The target was a rhodanese domain-containing protein from Bacillales, possibly one domain of a larger chain. Its site combined an acidic loop with neighbouring helical surface that carried both charged and nonpolar side chains.

Target sequence: MKTIKPVELSNRLQKNEEVFILDVRAEEKYNHYHIKEQYIHSVNIEKTHIFDENDMESISSLPKDKEIIITCTTGNSARKCAEILAEKEFNVTLLEGGITAWKDYKATK

The binder was an antibody Fv, starting from: VH: QVQLVQSGAEVKKPGASVKVSCKASGYTFTKYQMHWVRQAPGQGLEWMGYILARLDFIKYNEKFKGKATMTSDTSASTAYMELSSLRSDDTAVYYCARRGSSWNKYFAYWGQGTTVTVSS VL: DIVMTQSPSTLSASVGDRVTITCKASQSISKYLAWYQQKPGKAPKLLISDASTLQSGVPSRFSGSGSGTEFTLTISSLQPDDFATYFCQQRYRSPVTFGQGTKLEIK

Folding the sequences together gives this model.
């Protein structure tokens, strides 16, 4: 499974690369905080909608022709979701360490 | 070859419980959802939910929350569904079902069904 | 929940007839519909997936069409083995729901 570290994601954003992020946390956590930056398109789909193979409605707007960077709080739930989406032929990349690692990286910049 | 073999018919009194088994063979049990579908006499099909052992995840149809409990024993490649506080309207055939290949998400494989009859 | 409504509820026909069964969804389900055949005392058998894809081993006289809210199952020349009950099923939104069934009887 493809992964990306916070430093690599930051470098891509500094190069003005458009990035698509899927956050699989609960909506209330997403609304409180999520990765927001110029060149990021971010969507929230709570993980149980992805676990449910009979819920095509919830994932109907996800792009098949673009890389999707998947995240959650620490990366565990995002990894499970990435495996499911990859089986459905989405182009998925896991953010290592999730939101927690991203916050830590940004705090040290 | 994929096979789903269910436990035999059960006759129960109201208030009792029943546990139906579905033994799977011919595939990696933990990789696929195991669905449960019921059919009351002369009626259509009702989806009850599924268990996916690989993710330790269970999805219930809200209609059956509190009535049905789904579990599995991965070492035995067996799914279970327990119905509690049985009533006469729980009388039905209960099927386990699995989806087809990776591209076919519809129920291609079915157990033979387990008839549960609840009568006083 | 997405309600799947089949018509007719019962259909009487003769061997050789062309028959059509309709399934309507209460909202768009895109192409995410299957058709099943069920004979008395037997589990359902998957005939068609994704509205129109014929399953392996299913005779070519069966076909499906439709998208969105209206779907049809067609049997082009009815055979004795085709007298059964037919169900549609959506998998676009949880919970999975089935139509109430169409019983196809010998005339």
């Amino acid at each position: 499974m493809k992964t990306i570290k916070p430093v690599e994601l930051s470098n891509r954003l500094q190069k003005n690369e458009e990035v698509f992020i899927l956050d699989v946390r609960a909506e209330e956590k997403y609304n409180h905080y999520h990765i927001k930056e110029q060149y990021i398109h971010s969507v929230n789909i709570e993980k149980t909608h992805i676990f449910d193979e009979n819920d095509m409605e919830s994932i109907s707007s996800l792009p098949k022709d673009k890389e999707i960077i998947i995240t959650c709080t620490t990366g565990n739930s995002a990894r499970k979701c990435a495996e499911i989406l990859a089986e459905k032929e989405f182009n998925v990349t896991l953010l290592e360490g999730g939101i927690t690692a991203w916050k830590d990286y940004k705090a040290t910049k | 070859q994929v096979q789903l073999v269910q436990s035999g018919a059960e006759v129960k009194k109201p208030g009792a419980s029943v546990k139906v088994s579905c033994k799977a063979s011919g595939y990696t049990f933990t990789k696929y959802q195991m669905h449960w579908v019921r059919q009351a006499p002369g009626q259509g099909l009702e989806w009850m939910g599924y268990i996916l052992a690989r993710l330790d995840f269970i999805k219930y149809n809200e209609k059956f929350k509190g009535k049905a409990t789904m579990t599995s024993d991965t070492s035995a490649s067996t799914a279970y569904m327990e119905l509690s506080s049985l009533r006469s309207d729980d009388t039905a055939v209960y099927y386990c079902a699995r989806r087809g290949s990776s591209w076919n998400k519809y129920f291609a494989y079915w157990g033979q069904g387990t008839t549960v009859t609840v009568s006083s | 929940d997405i309600v799947m409504t089949q018509s007719p509820s019962t259909l009487s026909a003769s061997v050789g007839d062309r028959v059509t069964i309709t399934c309507k969804a209460s909202q768009s389900i895109s192409k995410y519909l299957a058709w099943y055949q069920q004979k008395p005392g037997k589990a359902p058998k998957l005939l068609i997936s994704d509205a129109s894809t014929l399953q392996s081993g299913v005779p070519s006289r069966f076909s499906g069409s439709g998208s969105g809210t209206e779907f049809t199952l067609t049997i082009s020349s009815l055979q004795p083995d085709d007298f059964a009950t037919y169900f549609c099923q959506q998998r676009y939104r949880s919970p999975v729901t089935f139509g109430q069934g169409t019983k196809l009887e010998i005339k």

All structures and binding effects described here were computed, and none was measured. Binder residues carry H: for the heavy chain or L: for the light chain, and target residues have no prefix. Numbering runs sequentially along each chain and follows no antibody scheme. Each step was made on, and compared with, the best design so far, called the parent.

In step 1, the predicted effect of L:Y32N on binding was detrimental. The tyrosine in CDR-L1 had rested against M56 in the target loop. The asparagine variant could not be placed reliably on the target, so its contacts were unknown, although a small polar amide was plausibly a poor neighbour for methionine. The tyrosine stayed.

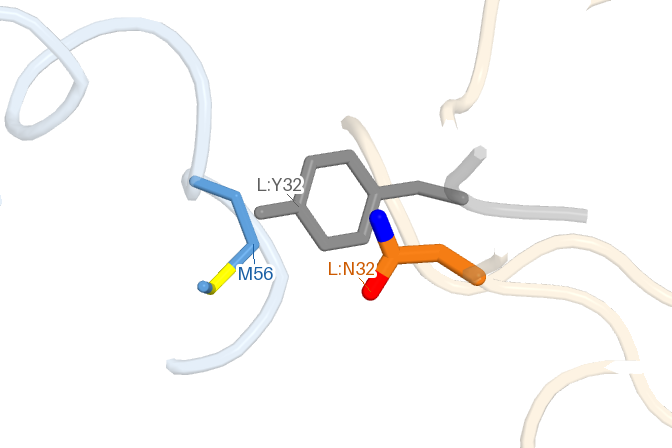
L:Y32N beside M56, with the old side chain in gray, the new one in orange and the target in blue. Here and below, any dashes link polar atoms that lie close in one sampled model; the description keeps to bonds found in a majority of the models.

Step 2 made H:K105F in CDR-H3, and computed binding improved greatly relative to the parent. The lysine had only grazed E53, N54 and E87, whereas phenylalanine packed against E53, E87 and K88. H:W103 also gained contact with E87, and L:R91 gained packing and a hydrogen bond with N54. The ring probably suited the carbon stems of these long charged side chains, linking the loop to the helix. The substitution was carried forward.

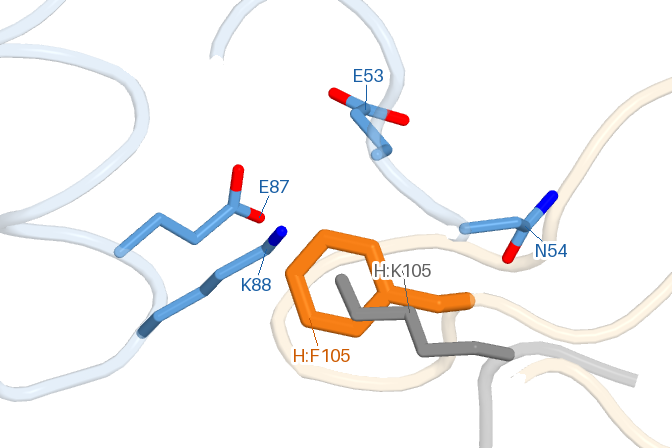
H:K105F among target residues E53, N54, E87 and K88.

For H:L52W in step 3, the predicted outcome was a gain of affinity. Leucine at this CDR-H2 position had made no lasting contact with the target. Tryptophan reached both E53 and I84, and nearby H:Y50 gained a hydrogen bond to the backbone of F51. The larger ring appeared to fill space that leucine had left open, and this variant became the parent.

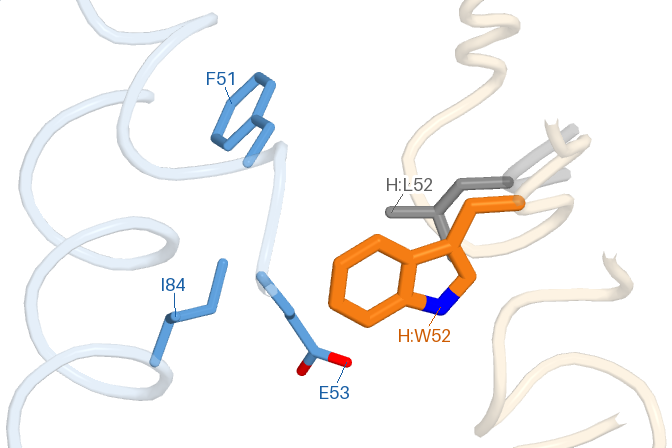
H:L52W with F51, E53 and I84 of the target.

In step 4, the modelled effect of L:R91Y on binding was strongly detrimental. This CDR-L3 arginine had hydrogen-bonded to N54 and the E53 backbone while packing against N54 and M56, despite lying near the like charge of K88. No dependable binding geometry emerged with tyrosine. A rigid ring presumably could not reproduce the reach and hydrogen bonding of arginine, which was retained.

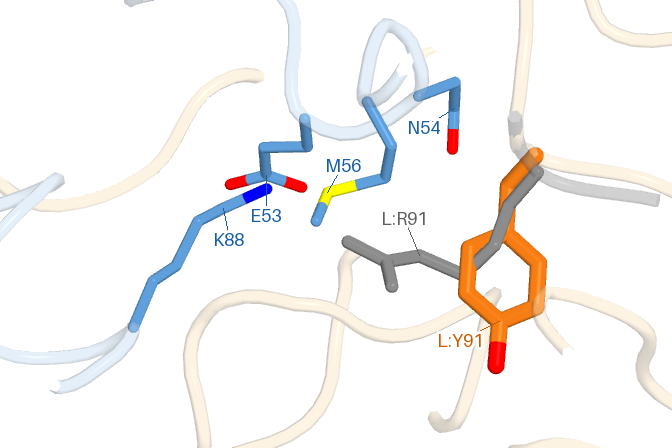
L:R91Y near target residues E53, N54, M56 and K88.

Step 5 made H:F105N, and computed binding was about unchanged relative to the parent. Asparagine gave up the ring's packing against E53, E87 and K88 and held no steady contact of its own. Meanwhile, H:R99 gained packing against E53, and H:W103 against K88, which may have offset the loss in this background. The parent kept phenylalanine.

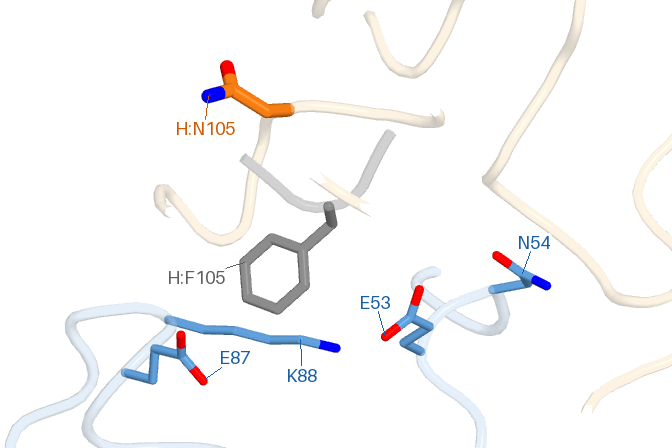
H:F105N with E53, N54, E87 and K88 of the target.

For H:K59N in step 6, the prediction was essentially no change in affinity. The CDR-H2 lysine had only brushed D52, and asparagine formed a hydrogen bond to it. Polar groups must give up bonds to water in order to pair, which may explain why the added bond brought no clear benefit. The substitution was not kept.

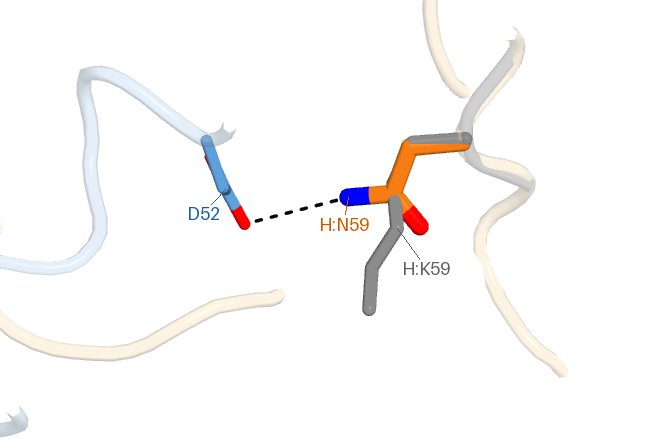
H:K59N next to target residue D52.

In step 7, the predicted effect of L:S94N on binding was neutral. Serine and asparagine at this CDR-L3 position both hydrogen-bonded to D52, so one small donor apparently stood in for the other. Elsewhere, H:Y50 moved its hydrogen bond from the F51 backbone to D52, and H:W52 gained contact with F51. Serine remained in the parent.

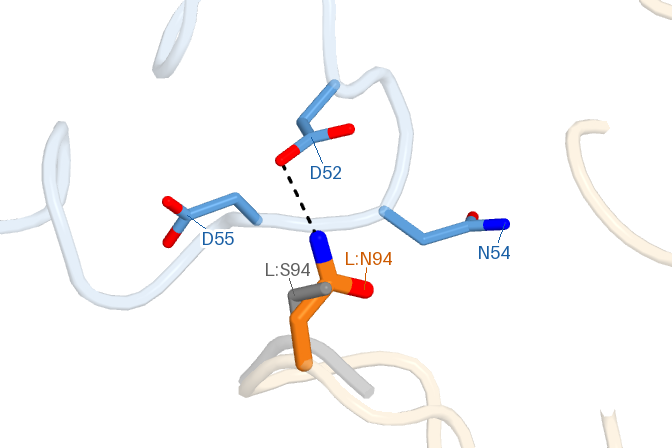
L:S94N alongside target residues D52, N54 and D55.

Step 8 made H:R99N in CDR-H3, and computed binding weakened greatly relative to the parent. Arginine had formed salt bridges with E53 in the loop and E87 in the helix, while asparagine scarcely reached E53. The bridge from H:R54 to E83 and the packing of H:F105 against E87 also disappeared. A long, positive side chain between the two acids thus seemed to steady the wider interface, and arginine stayed.

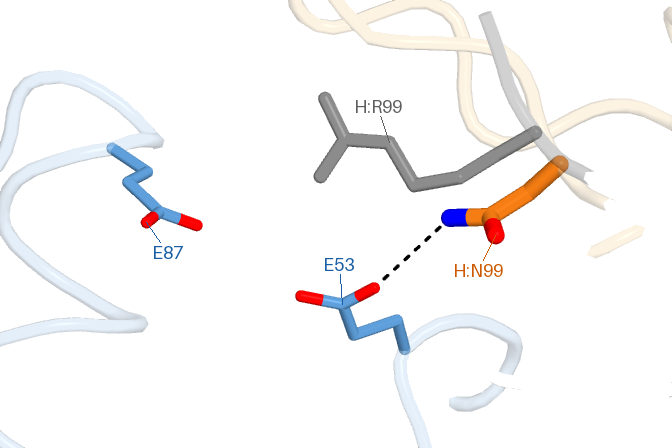
H:R99N with E53 and E87 of the target.

For L:S94G in step 9, the predicted outcome was a loss of affinity. Removing the serine side chain removed its hydrogen bond to D52 and left only a glancing contact with N54. Together with the neutral asparagine variant, this suggested that the position needed a donor for D52, though added backbone flexibility could also have contributed. Glycine was set aside.

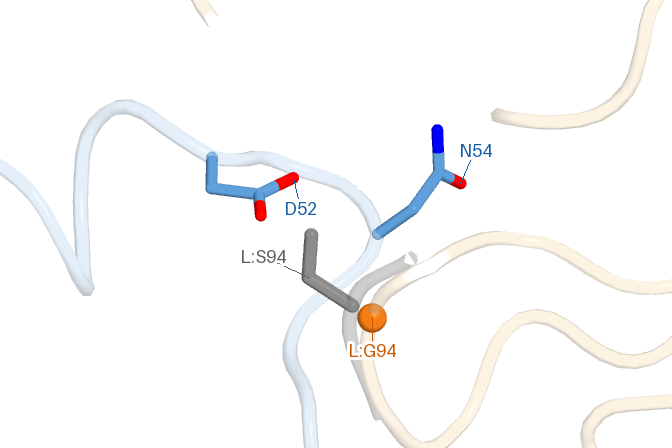
L:S94G near target residues D52 and N54.

In step 10, the modelled effect of L:R91M on binding was detrimental. Methionine still lay against N54, but the hydrogen bonds to the loop and the contact with M56 were gone. Removing the positive charge near K88 evidently did not repay those losses, and a long flexible chain alone seemed insufficient. The parent was unchanged.

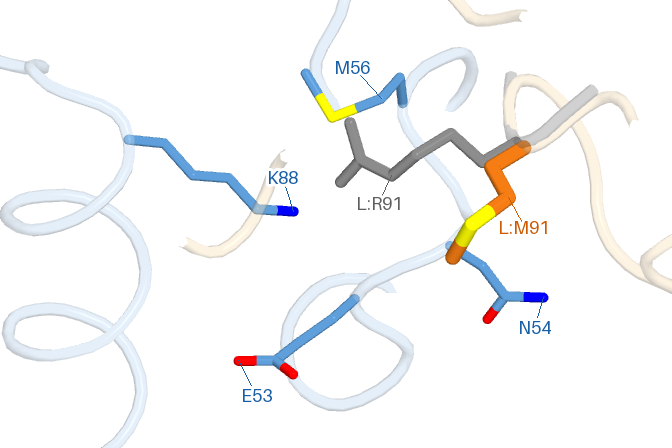
L:R91M among target residues E53, N54, M56 and K88.

Step 11 made H:F57S in CDR-H2, and computed binding improved relative to the parent. Phenylalanine had packed against T48 and F51, whereas serine hardly met F51, and H:Y50 lost its hydrogen bond to the F51 backbone. These contact losses did not explain the improvement. Serine was carried forward.

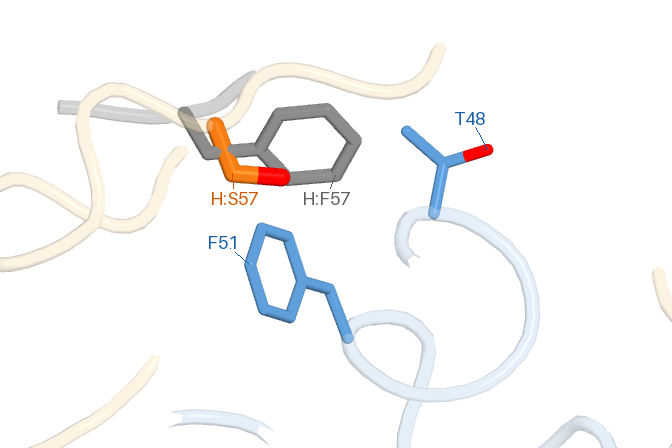
H:F57S beside T48 and F51 of the target.

For H:Y50N in step 12, the prediction was a loss of affinity. The CDR-H2 tyrosine had leaned on D52, and asparagine maintained no contact with the target. The shorter side chain probably could not span the distance to the loop, even though its amide was chemically able to pair with an aspartate. Tyrosine was kept.

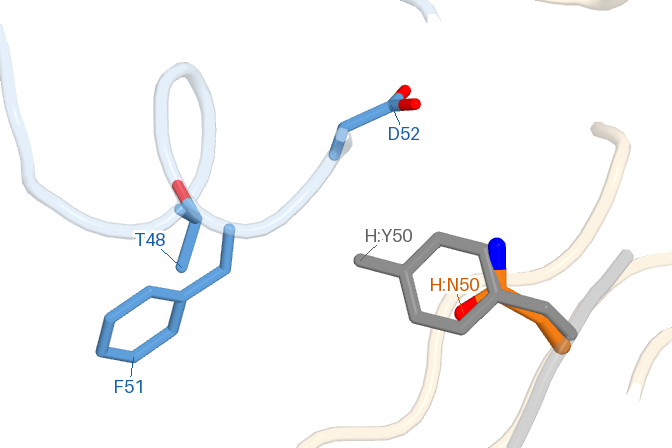
H:Y50N with target residues T48, F51 and D52.

Step 13 repeated H:F105N on the parent that now carried H:S57, and the predicted effect on binding was detrimental. Packing against E53, E87 and K88 again vanished with no steady contact in its place. Unlike in step 5, no neighbour gained contacts, and L:R91 lost its hydrogen bond to N54. The cost of losing the ring seemed to depend on how its surroundings responded. Phenylalanine stayed.

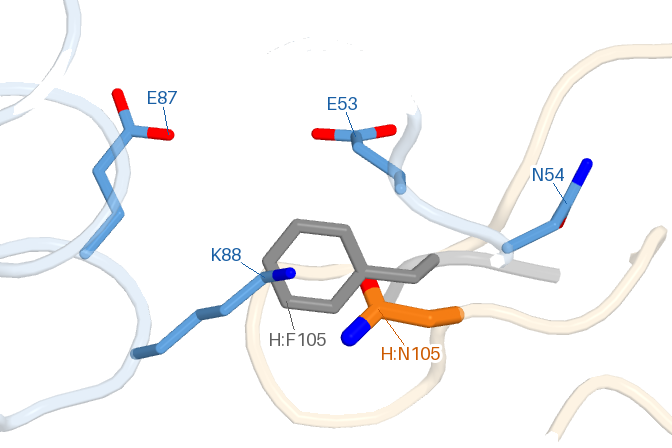
H:F105N near target residues E53, N54, E87 and K88.

Step 14 made H:R54L in CDR-H2, and computed binding was about level with the parent. The salt bridge to E83 gave way to a faint contact between leucine and K80, while H:W52 gained packing against F51. Either this bridge contributed little or the new packing made up for it. The substitution was not adopted.

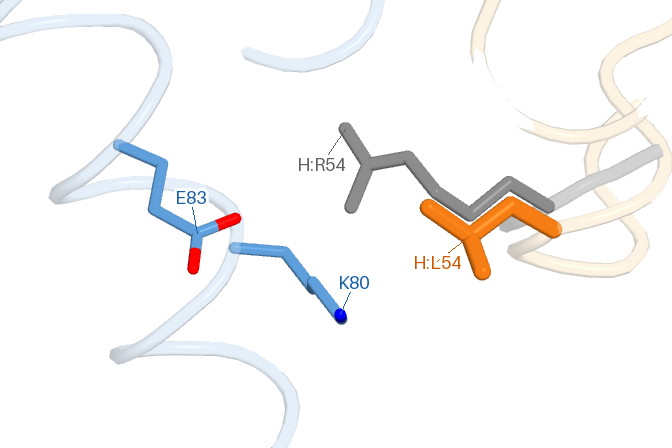
H:R54L with K80 and E83 of the target.

For L:R91K in step 15, the predicted outcome was a loss of affinity. Lysine preserved the positive charge, along with the packing and hydrogen bond at N54, and H:W52 gained contact with F51. However, the bond to the E53 backbone and the packing against M56 were lost. Since tyrosine and methionine had also fallen short, arginine's broad guanidinium group was likely needed to engage several parts of the loop at once. Arginine was retained.

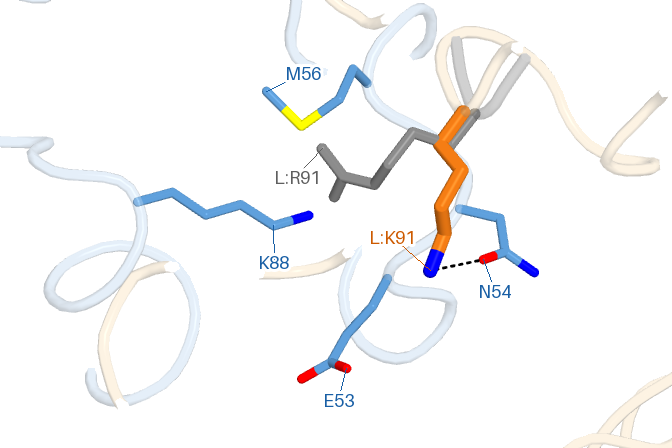
L:R91K alongside target residues E53, N54, M56 and K88.

Step 16 combined H:W103G in CDR-H3 with L:R93Y in CDR-L3, and their modelled effect on binding was favorable. Glycine kept the hydrogen bond from its own backbone to E87 but gave up tryptophan's packing there and its bond to the E87 backbone. Tyrosine lay against E57 as arginine had, without the salt bridge, and L:S94 gained contact with D55. The contacts offered no clear explanation, and neither substitution was tested alone, so the credit belonged to the pair. Both were carried forward.

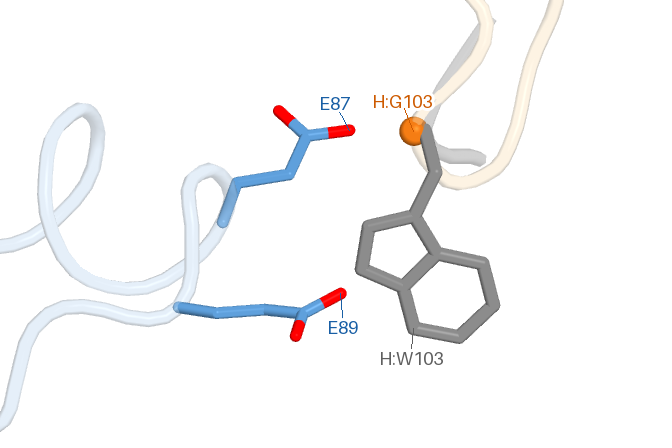
H:W103G near E87 and E89 of the target.

Step 17 made L:Y32I, and computed binding was roughly unchanged relative to the parent. Isoleucine only skimmed M56, where tyrosine had packed, and L:R91 also lost its packing against that methionine. Compared with asparagine in step 1, this hinted that nonpolar bulk mattered more here than close contact with M56, although the two parents differed. Tyrosine remained.

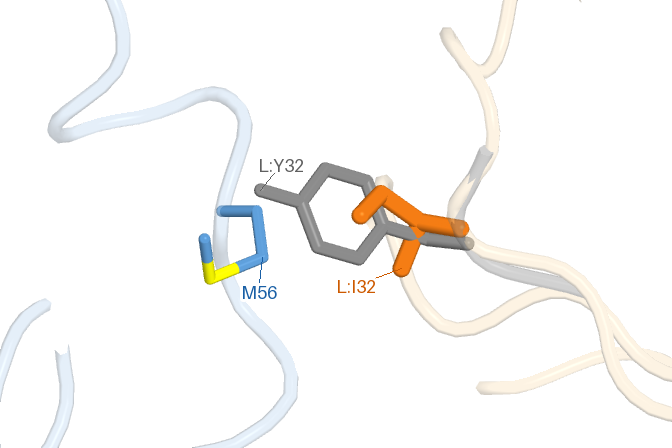
L:Y32I next to target residue M56.

For H:F105N in step 18, now alongside H:G103 and L:Y93, the predicted outcome was a loss of affinity. The ring's packing against E53, E87 and K88 was reduced to marginal contacts with E53 and N54, and the H:G103 backbone lost its hydrogen bond to E87. Phenylalanine may therefore have helped hold CDR-H3 against the helix, and it was kept.

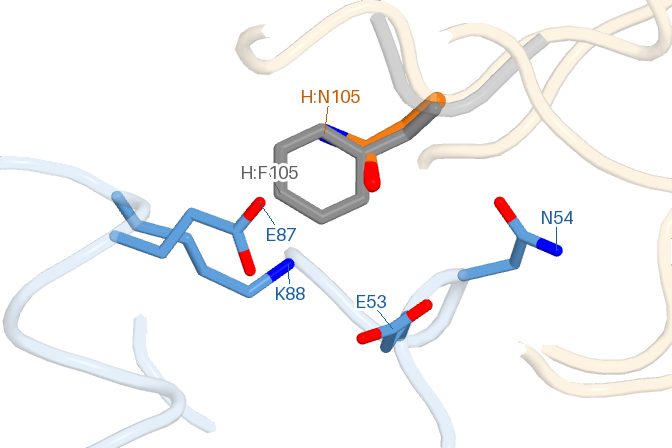
H:F105N among target residues E53, N54, E87 and K88.

The best design overall came from step 16 and carried H:L52W, H:F57S, H:W103G, H:K105F and L:R93Y. Its predicted binding was far better than that of the start, and its interface was modelled with confidence.

Final sequence: VH: QVQLVQSGAEVKKPGASVKVSCKASGYTFTKYQMHWVRQAPGQGLEWMGYIWARLDSIKYNEKFKGKATMTSDTSASTAYMELSSLRSDDTAVYYCARRGSSGNFYFAYWGQGTTVTVSS VL: DIVMTQSPSTLSASVGDRVTITCKASQSISKYLAWYQQKPGKAPKLLISDASTLQSGVPSRFSGSGSGTEFTLTISSLQPDDFATYFCQQRYYSPVTFGQGTKLEIK

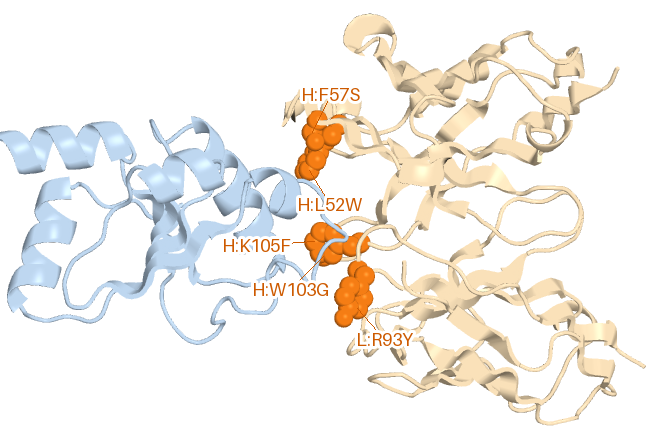
The whole final complex, with the target in pale blue, the binder in pale orange and side chains that differ from the start as orange spheres.

Against this target, the predictions favored a binder that held both the loop from D52 to E57 and the helical surface around I84, E87 and K88. Two arginines were central: H:R99 paired with E53 and E87, and L:R91 hydrogen-bonded to N54 and the E53 backbone. Aromatic rings were favored at H:W52, against E53 and I84, and at H:F105, against E53, E87 and K88. Around D52, the predictions preferred the reach of H:Y50 and a small hydrogen-bond donor, serine or asparagine, at L:94. Near M56, L:32 accepted tyrosine or isoleucine, while L:Y92, which was never varied, paired its backbone with those of M56 and E57.

The changes to avoid, on these predictions, were replacing either central arginine (even with lysine at L:91), removing the donor at L:94, and putting asparagine at L:32, H:50 or, in two of three backgrounds, H:105. More contact was not always preferred: serine outranked phenylalanine at H:57, H:G103 and L:Y93 were favored as a pair despite lost contacts, and the salt bridge to E83 could be given up at little computed cost.